Target, an acylphosphatase from unclassified Elusimicrobiota: MRLSFRISGRVQGVGYRWFVKEAAAKHAVAGWVRNALDGAVEGEAQGGVPALDSFLKEIKSGHPWAEVQEAETQEMLDSQTAEKDFHIKPTA

Starting design, a 74-residue minibinder: DEEREYVLRAAREEPFFRRKFEEFLRILEEKKRRREAALGRPETPAEAEEAVREFFKMFYLLILDELQERAERQ

Structure prediction before any mutation:
């Protein structure tokens, strides 16, 4: 399963992307994350459904210095791409 | 510990991390106020120590995140 995510709130400037990368490794989730120019953090995550659920739960509430206001996710139905790991992409 | 020393060195040597360190100190103070209000009592010494450990851990993640972004801009 692959999904896109977008996290709004005080999520930039607090080490959130590295936190997300560590959470992805912990739960065996592949994909990517980046800062968006509007202040949100966004990315794509791929893995088993239980792993993705645990990953999303952790990034929504597990960073004690981030203030997540909104978390949007959407399933990506046509994805065939499988990253082998999770990486940080440049701000866009 | 090694993480704490790394954080203090970065904050001392780099203006960007020094400004972020000052911001994080203000956040630490605000988190203390919120926590004490929610508890209805002052924090204990053990709780204060844990908050300081969390502070250094979170700042360490900020450093790694910023260095990663700088590497990607090259």
């Amino acid at each position: 399963m692959r999904l896109s995510f977008r996290i709004s709130g005080r999520v930039q400037g607090v080490g959130y992307r590295w936190f997300v990368k560590e959470a992805a490794a912990k739960h065996a989730v592949a994909g990517w994350v980046r800062n968006a120019l509007d202040g949100a953090v966004e990315g794509e995550a791929q893995g088993g459904v239980p792993a993705l659920d645990s990953f999303l739960k952790e990034i929504k509430s597990g960073h004690p210095w981030a203030e997540v206001q909104e978390a949007e996710t959407q399933e990506m139905l046509d994805s065939q791409t499988a990253e082998k790991d999770f990486h940080i992409k440049p701000t866009a | 510990d090694e993480e704490r020393e790394y954080v203090l060195r970065a904050a001392r040597e780099e203006p960007f991390f020094r400004r972020k360190f000052e911001e994080f100190l203000r956040i630490l103070e605000e988190k203390k106020r919120r926590r004490e209000a929610a508890l209805g009592r002052p924090e204990t010494p053990a709780e204060a120590e844990e908050a300081v450990r969390e502070f250094f851990k979170m700042f360490y993640l900020l450093i790694l995140d910023e260095l990663q972004e700088r590497a990607e801009r090259q």

The binder's third helix lies across the target's Val14 and Gly15 loop and the helical residues Arg17, Trp18 and Phe19, reaching the stretch from Ile88 to Thr91. At the other end of the site, the binder's second and third helices meet a target loop carrying His63, Pro64 and Trp65.

All structures and effects on binding here are computed, reflecting a model's judgment of the interface rather than measurement. Each step makes one or more swaps in the incumbent, the best binder so far.

What does Met58His/Leu61Tyr do to the starting design? In the third helix, Met58 touches target His63, Pro64 and Trp65, while Leu61 rests against target Trp18 and Phe19.

Result: The design is more likely to bind, by the model, and becomes the incumbent. His58 trades target His63 for Phe19, and Tyr61 adds target Gly15 and Glu22. Target Trp65 gains binder Phe59 but loses packing from Ile27, Leu28 and Lys31. The new rings may cover the site's centre better, though neither can be credited alone.

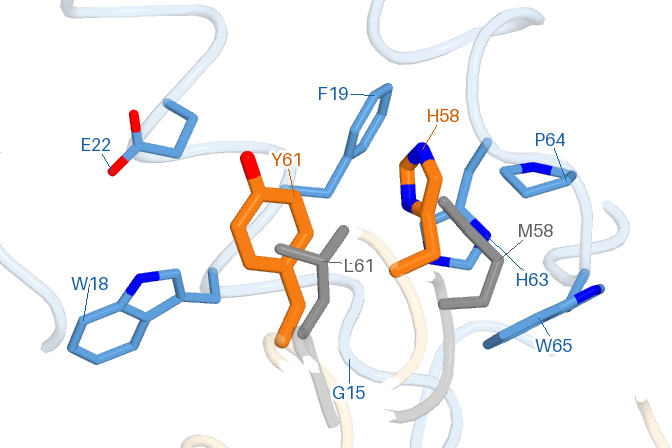
Met58His/Leu61Tyr, with old side chains gray, new ones orange, and target residues including Trp18, Phe19 and Trp65 blue. These views use one predicted model apiece and draw its polar contacts as dashes; the text counts only contacts that most of the models share.

How does Leu64Val/Glu69Phe fare? Further along that helix, Leu64 touches target Trp18, while Glu69 forms a salt bridge with target Arg17 and hydrogen bonds to Asn35 and Thr91.

Result: The model finds binding less likely, so the incumbent stays. Val64 still reaches target Trp18, but Phe69 only grazes Arg17 and Asn35, and binder Lys20 comes near the like-charged target Arg10. Giving up polar bonds for little packing plausibly contributes.

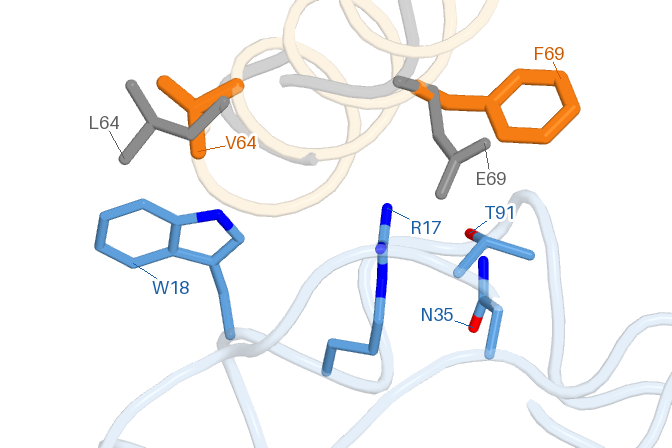
Leu64Val/Glu69Phe beside target Arg17, Trp18, Asn35 and Thr91.

What follows from Phe24Pro/His58Asn? Phe24, in the second helix, leans on target Trp65, and His58 meets target Phe19, Pro64 and Trp65.

Result: This design is far less likely to bind, by the model, and is dropped. It has no reliable placement on the target. Proline may disrupt the helix, and asparagine offers less surface than histidine, but their effects cannot be separated.

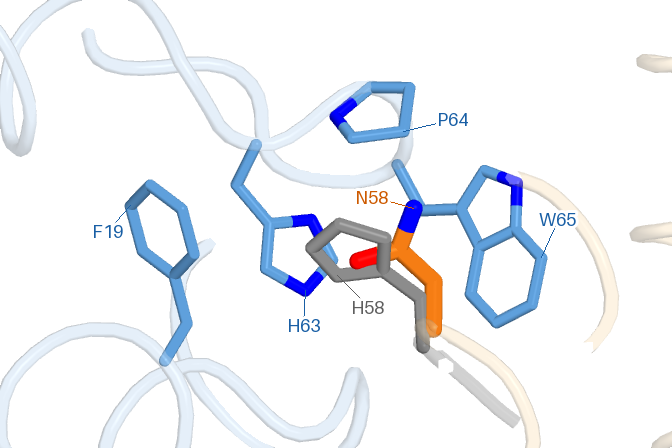
His58Asn with target Phe19, His63, Pro64 and Trp65.

What about Gln68Asp, which shortens and charges a third-helix side chain touching target Ile88?

Result: Predicted binding is about as likely as before, and the swap is not kept. Asp68 hydrogen bonds to target Trp18, and binder Glu72 gains a salt bridge with target Arg17. These gains may simply offset the lost packing.

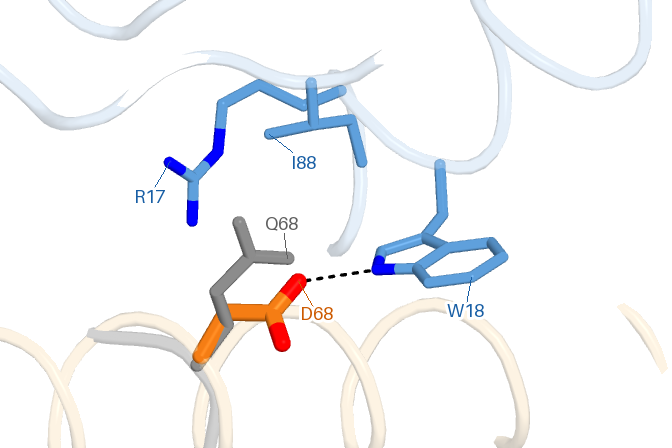
Gln68Asp among target Arg17, Trp18 and Ile88.

How does the charge reversal Arg70Glu play out, at a third-helix position with no lasting target contact?

Result: The model sees essentially no change, and the incumbent stands. Glu70 also stays clear of the target, which probably explains why, although binder Ile27 regains contact with target Trp65.

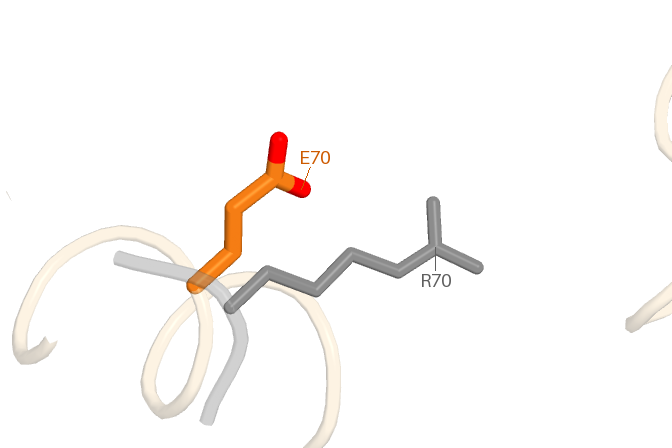
Arg70Glu, with no target residue close enough to draw.

What happens with Gln68Asp/Glu69Leu? Gln68 touches target Ile88, and Glu69 makes its polar bonds to target Arg17, Asn35 and Thr91.

Result: By the model, binding is more likely, and both swaps carry forward. Asp68 hydrogen bonds to target Trp18, Leu69 lies against target Arg17, and binder Glu72 takes up a salt bridge to that arginine. Since Gln68Asp alone is neutral, the gain needs Leu69, alone or in combination. Leucine may fit along the arginine's hydrocarbon stem better than phenylalanine does.

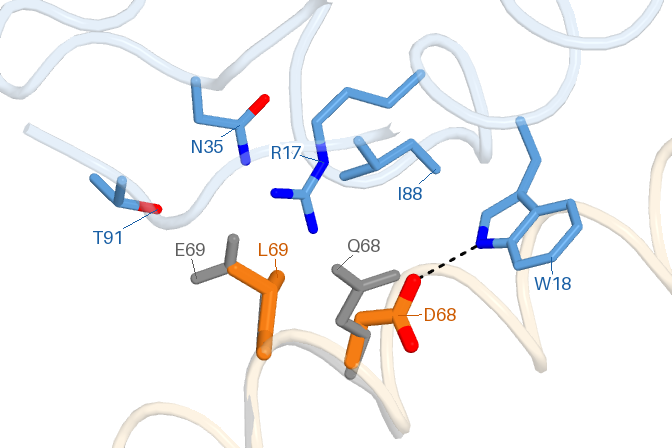
Gln68Asp/Glu69Leu with target Arg17, Trp18, Asn35, Ile88 and Thr91.

Where does Ile27Ala/Tyr61Ser lead? Ile27, in the second helix, just brushes target Trp65, while Tyr61 spans target Gly15, Trp18, Phe19 and Glu22.

Result: Binding becomes far less likely in the model, which cannot settle on a placement, and the pair is discarded. Serine is probably too small to cover the aromatic patch, though Ile27Ala may share the blame.

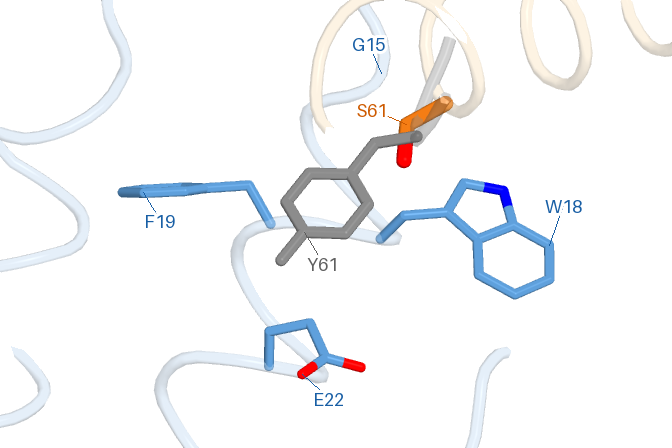
Tyr61Ser facing target Gly15, Trp18, Phe19 and Glu22.

What is the effect of Tyr60Arg, where the old third-helix residue makes no consistent contact with the target?

Result: The model rates this design more likely to bind, making it the incumbent. Arg60 makes no consistent contact either, so the contacts do not explain the gain.

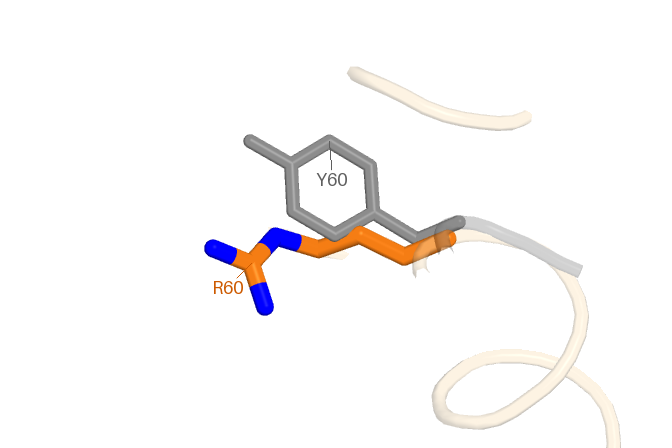
Tyr60Arg, with no target residue within drawing range.

How does Ile27Trp/Asp65Val compare? Ile27 skims target Trp65, while the binder's Asp65, in the third helix, touches target Gly15 and forms a salt bridge with Arg17.

Result: It is far less likely to bind, by the model, and the incumbent remains. No dependable arrangement of the complex emerges. Losing the charge pair is a plausible cause, as is crowding from the bulky tryptophan.

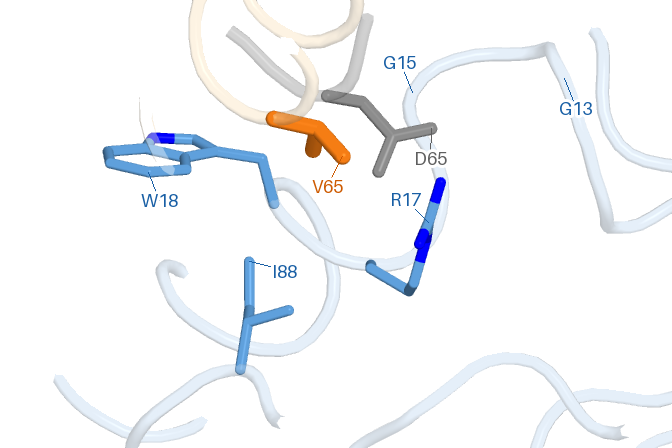
Asp65Val near target Gly13, Gly15, Arg17, Trp18 and Ile88.

What comes of Phe55His/Tyr61Leu? Phe55, in the third helix, contacts target Trp65, and Tyr61 covers target Gly15, Trp18, Phe19 and Glu22.

Result: The model judges binding far less likely, and neither swap survives. His55 still meets target Trp65, and Leu61 loses only Gly15. Contacts change little for so large a drop; leucine may fill the patch less fully than tyrosine, or histidine may suit position 55 poorly.

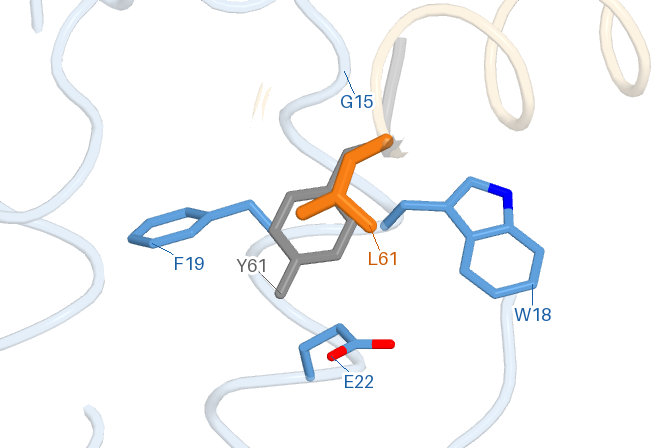
Tyr61Leu against target Gly15, Trp18, Phe19 and Glu22.

What if Asp65Met/Leu69Asp moves an acid one turn along the helix? Binder Asp65 touches target Gly15 and pairs with Arg17, which binder Leu69 also contacts.

Result: Modelled binding is less likely, so the incumbent holds. Asp69 bridges to target Arg17, and Met65 touches target Gly15, Arg17, Trp18 and Ile88. However, hydrogen bonds from binder Asp68 to target Trp18 and binder Glu72 to target Thr91 disappear. The acid's location seems to matter as well as its presence.

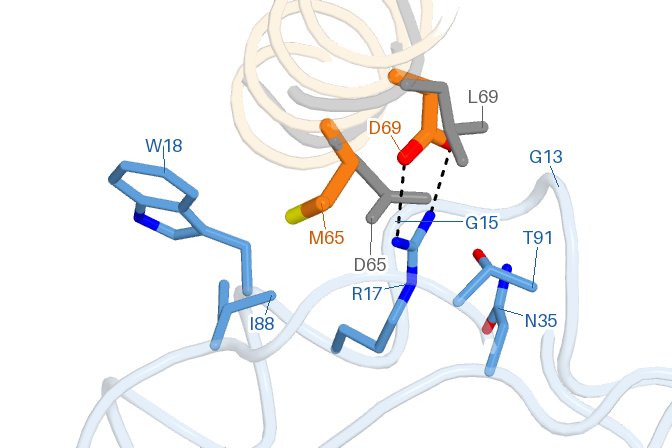
Asp65Met/Leu69Asp with target residues including Gly15, Arg17, Trp18 and Ile88.

How is His58Ile/Phe59Val received? His58 now lies against target Phe19, His63, Pro64 and Trp65, and its neighbour Phe59 touches the same tryptophan.

Result: The design is far less likely to bind, by the model, and is set aside. Ile58 misses target Phe19, and Val59 leaves the interface. Binder Ile27, Lys31 and Glu54 gain contacts with the target's Trp65 loop, while binder Leu62, Asp68 and Glu72 lose contacts elsewhere. Replacing both rings with branched side chains may tip the binder toward that loop.

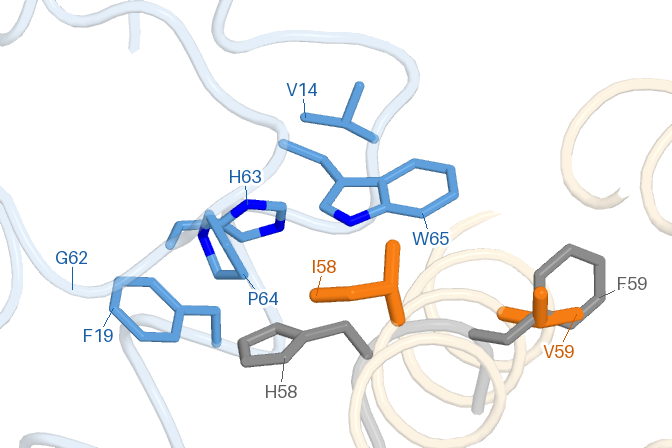
His58Ile/Phe59Val with target residues including Val14, Phe19, Pro64 and Trp65.

What does Glu72Leu do near the third helix's end? Glu72 pairs with target Arg17, touches Pro90 and hydrogen bonds to Thr91, including its backbone.

Result: The model makes binding less likely, and glutamate stays. Leu72 touches only target Thr91. Binder Lys57 gains a salt bridge to target Glu22, but binder His58, Tyr61 and Asp68 shed contacts. The acid probably anchors this end through bonds that leucine cannot make.

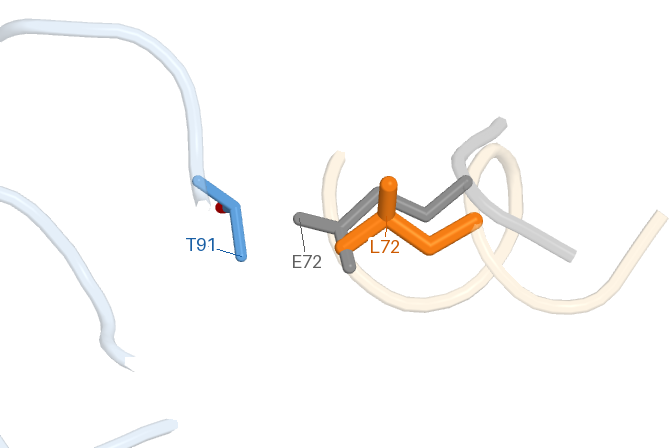
Glu72Leu beside target Thr91, with the old binder laid onto the new pose.

How does Lys31Gln/Glu54Asn turn out? Lys31, in the second helix, hydrogen bonds to the backbone of target Pro64; Glu54, in the third, currently has no stable target contact.

Result: Binding is more likely, by the model, and both swaps join the incumbent. Gln31 preserves the backbone bond, and Asn54 lightly brushes target Pro64. Neutral amides may suit this loop's surroundings, but the nearly unchanged contacts explain little.

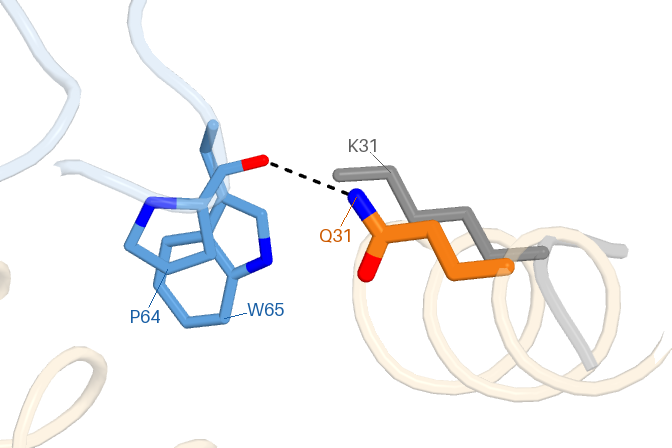
Lys31Gln next to target Pro64 and Trp65.

What about Tyr6Phe/Lys57Arg, in the first and third helices, where neither old residue holds a target contact?

Result: The design is about equally likely to bind, by the model, and is not adopted. Both swaps are conservative and neither new residue engages the target, which fits the outcome.

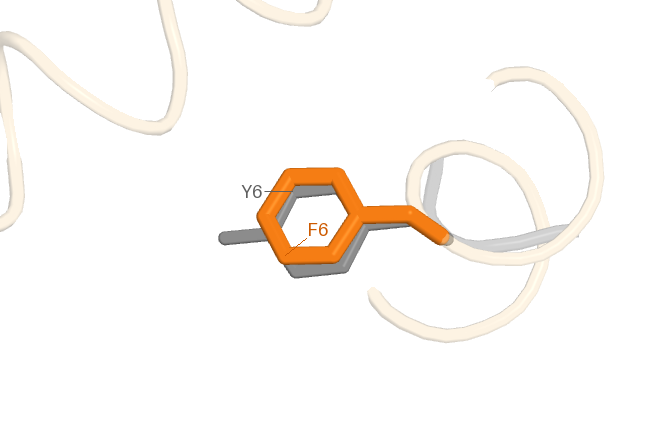
Tyr6Phe, with no target residue near enough to show.

What happens when Phe24Ile/Phe55Glu replaces two rings that both rest on target Trp65?

Result: The predicted chance of binding hardly moves, leaving the incumbent in place. Ile24 maintains its contact, while Glu55 only skims the tryptophan. Binder Leu28 now reaches target Trp65, and binder Lys20 hydrogen bonds to the backbone of target Gly13, perhaps compensating.

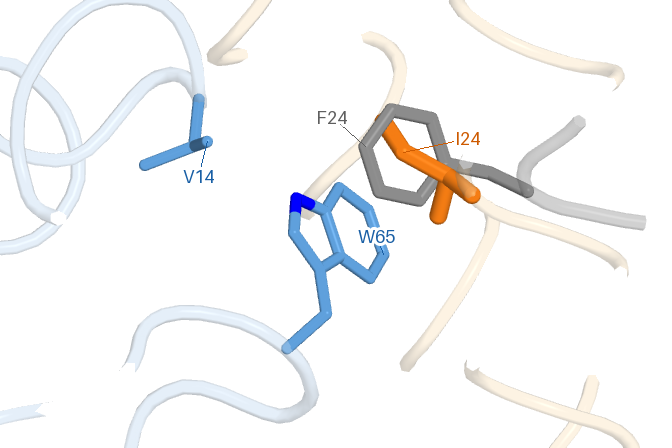
Phe24Ile with target Val14 and Trp65.

How does Glu36Arg/His58Ala fare? Glu36, in the second helix, has no regular target contact, while His58 touches target Phe19, His63, Pro64 and Trp65.

Result: By the model, this design is less likely to bind, and it is dropped. Arg36 stays off the interface, and Ala58 retains only target Pro64 and Trp65. Alanine's short reach is the likelier cause, even though binder Leu62 gains contact with target Trp65.

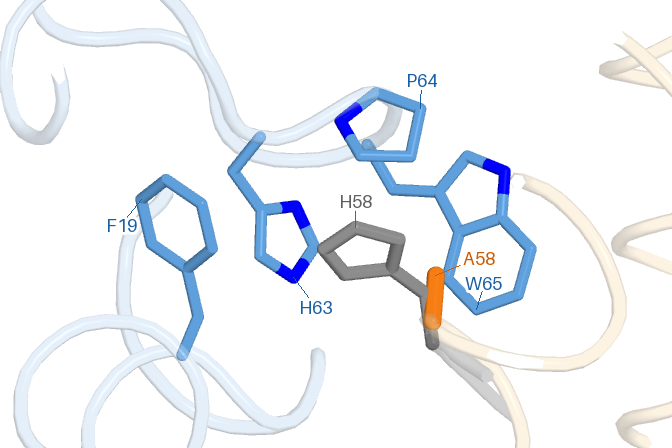
His58Ala among target Phe19, His63, Pro64 and Trp65.

What follows from Leu28Phe, at a second-helix position that has no persistent target contact in the incumbent?

Result: The model finds the design more likely to bind, and the swap is kept. Phe28 has no persistent target contact either, leaving the gain unexplained; better packing within the binder is one possibility.

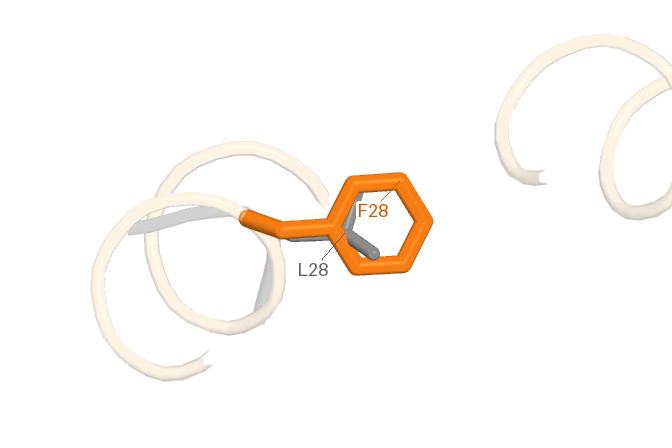
Leu28Phe, with no target residue close enough to appear.

The best design overall carries Leu28Phe/Lys31Gln/Glu54Asn/Met58His/Tyr60Arg/Leu61Tyr/Gln68Asp/Glu69Leu. It is far more likely to bind than the start, by the model, and its interface is predicted with confidence.

Final design: DEEREYVLRAAREEPFFRRKFEEFLRIFEEQKRRREAALGRPETPAEAEEAVRNFFKHFRYLILDELDLRAERQ

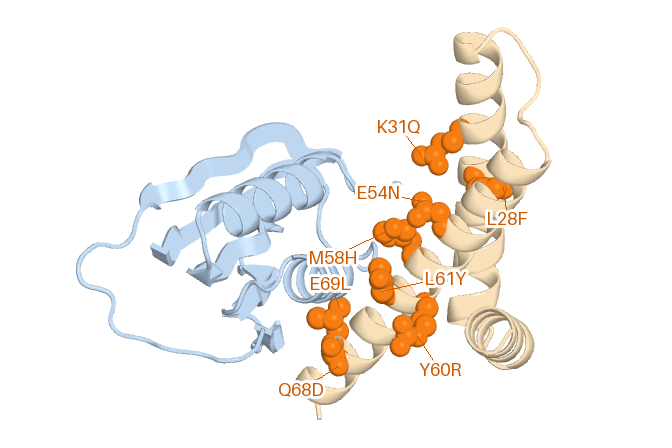
The final complex, with the target pale blue, the binder pale orange, and side chains that differ from the start as orange spheres.

For this target, the predictions favor a helix with rings at the centre of the site: binder Tyr61 over target Gly15, Trp18, Phe19 and Glu22, and binder His58 linking target Phe19 to the Trp65 loop. Binder Leu62 and Leu64 add nonpolar contact with target Val14 and Trp18. Binder Phe24, Phe55 and Phe59 surround target Trp65, with some latitude at 24 and 55, while binder Gln31 bonds to that loop's backbone.

Around target Arg17, the predictions favor acids at binder positions 65 and 72, leucine at 69, and Asp68 bonded to target Trp18. They also favor binder Arg60 and Phe28, for reasons the contacts do not reveal. They argue against leucine at 72 and, on the less certain evidence of paired swaps, against removing the rings at 58, 59 or 61, making position 65 nonpolar, placing phenylalanine at 69, or putting proline in the second helix.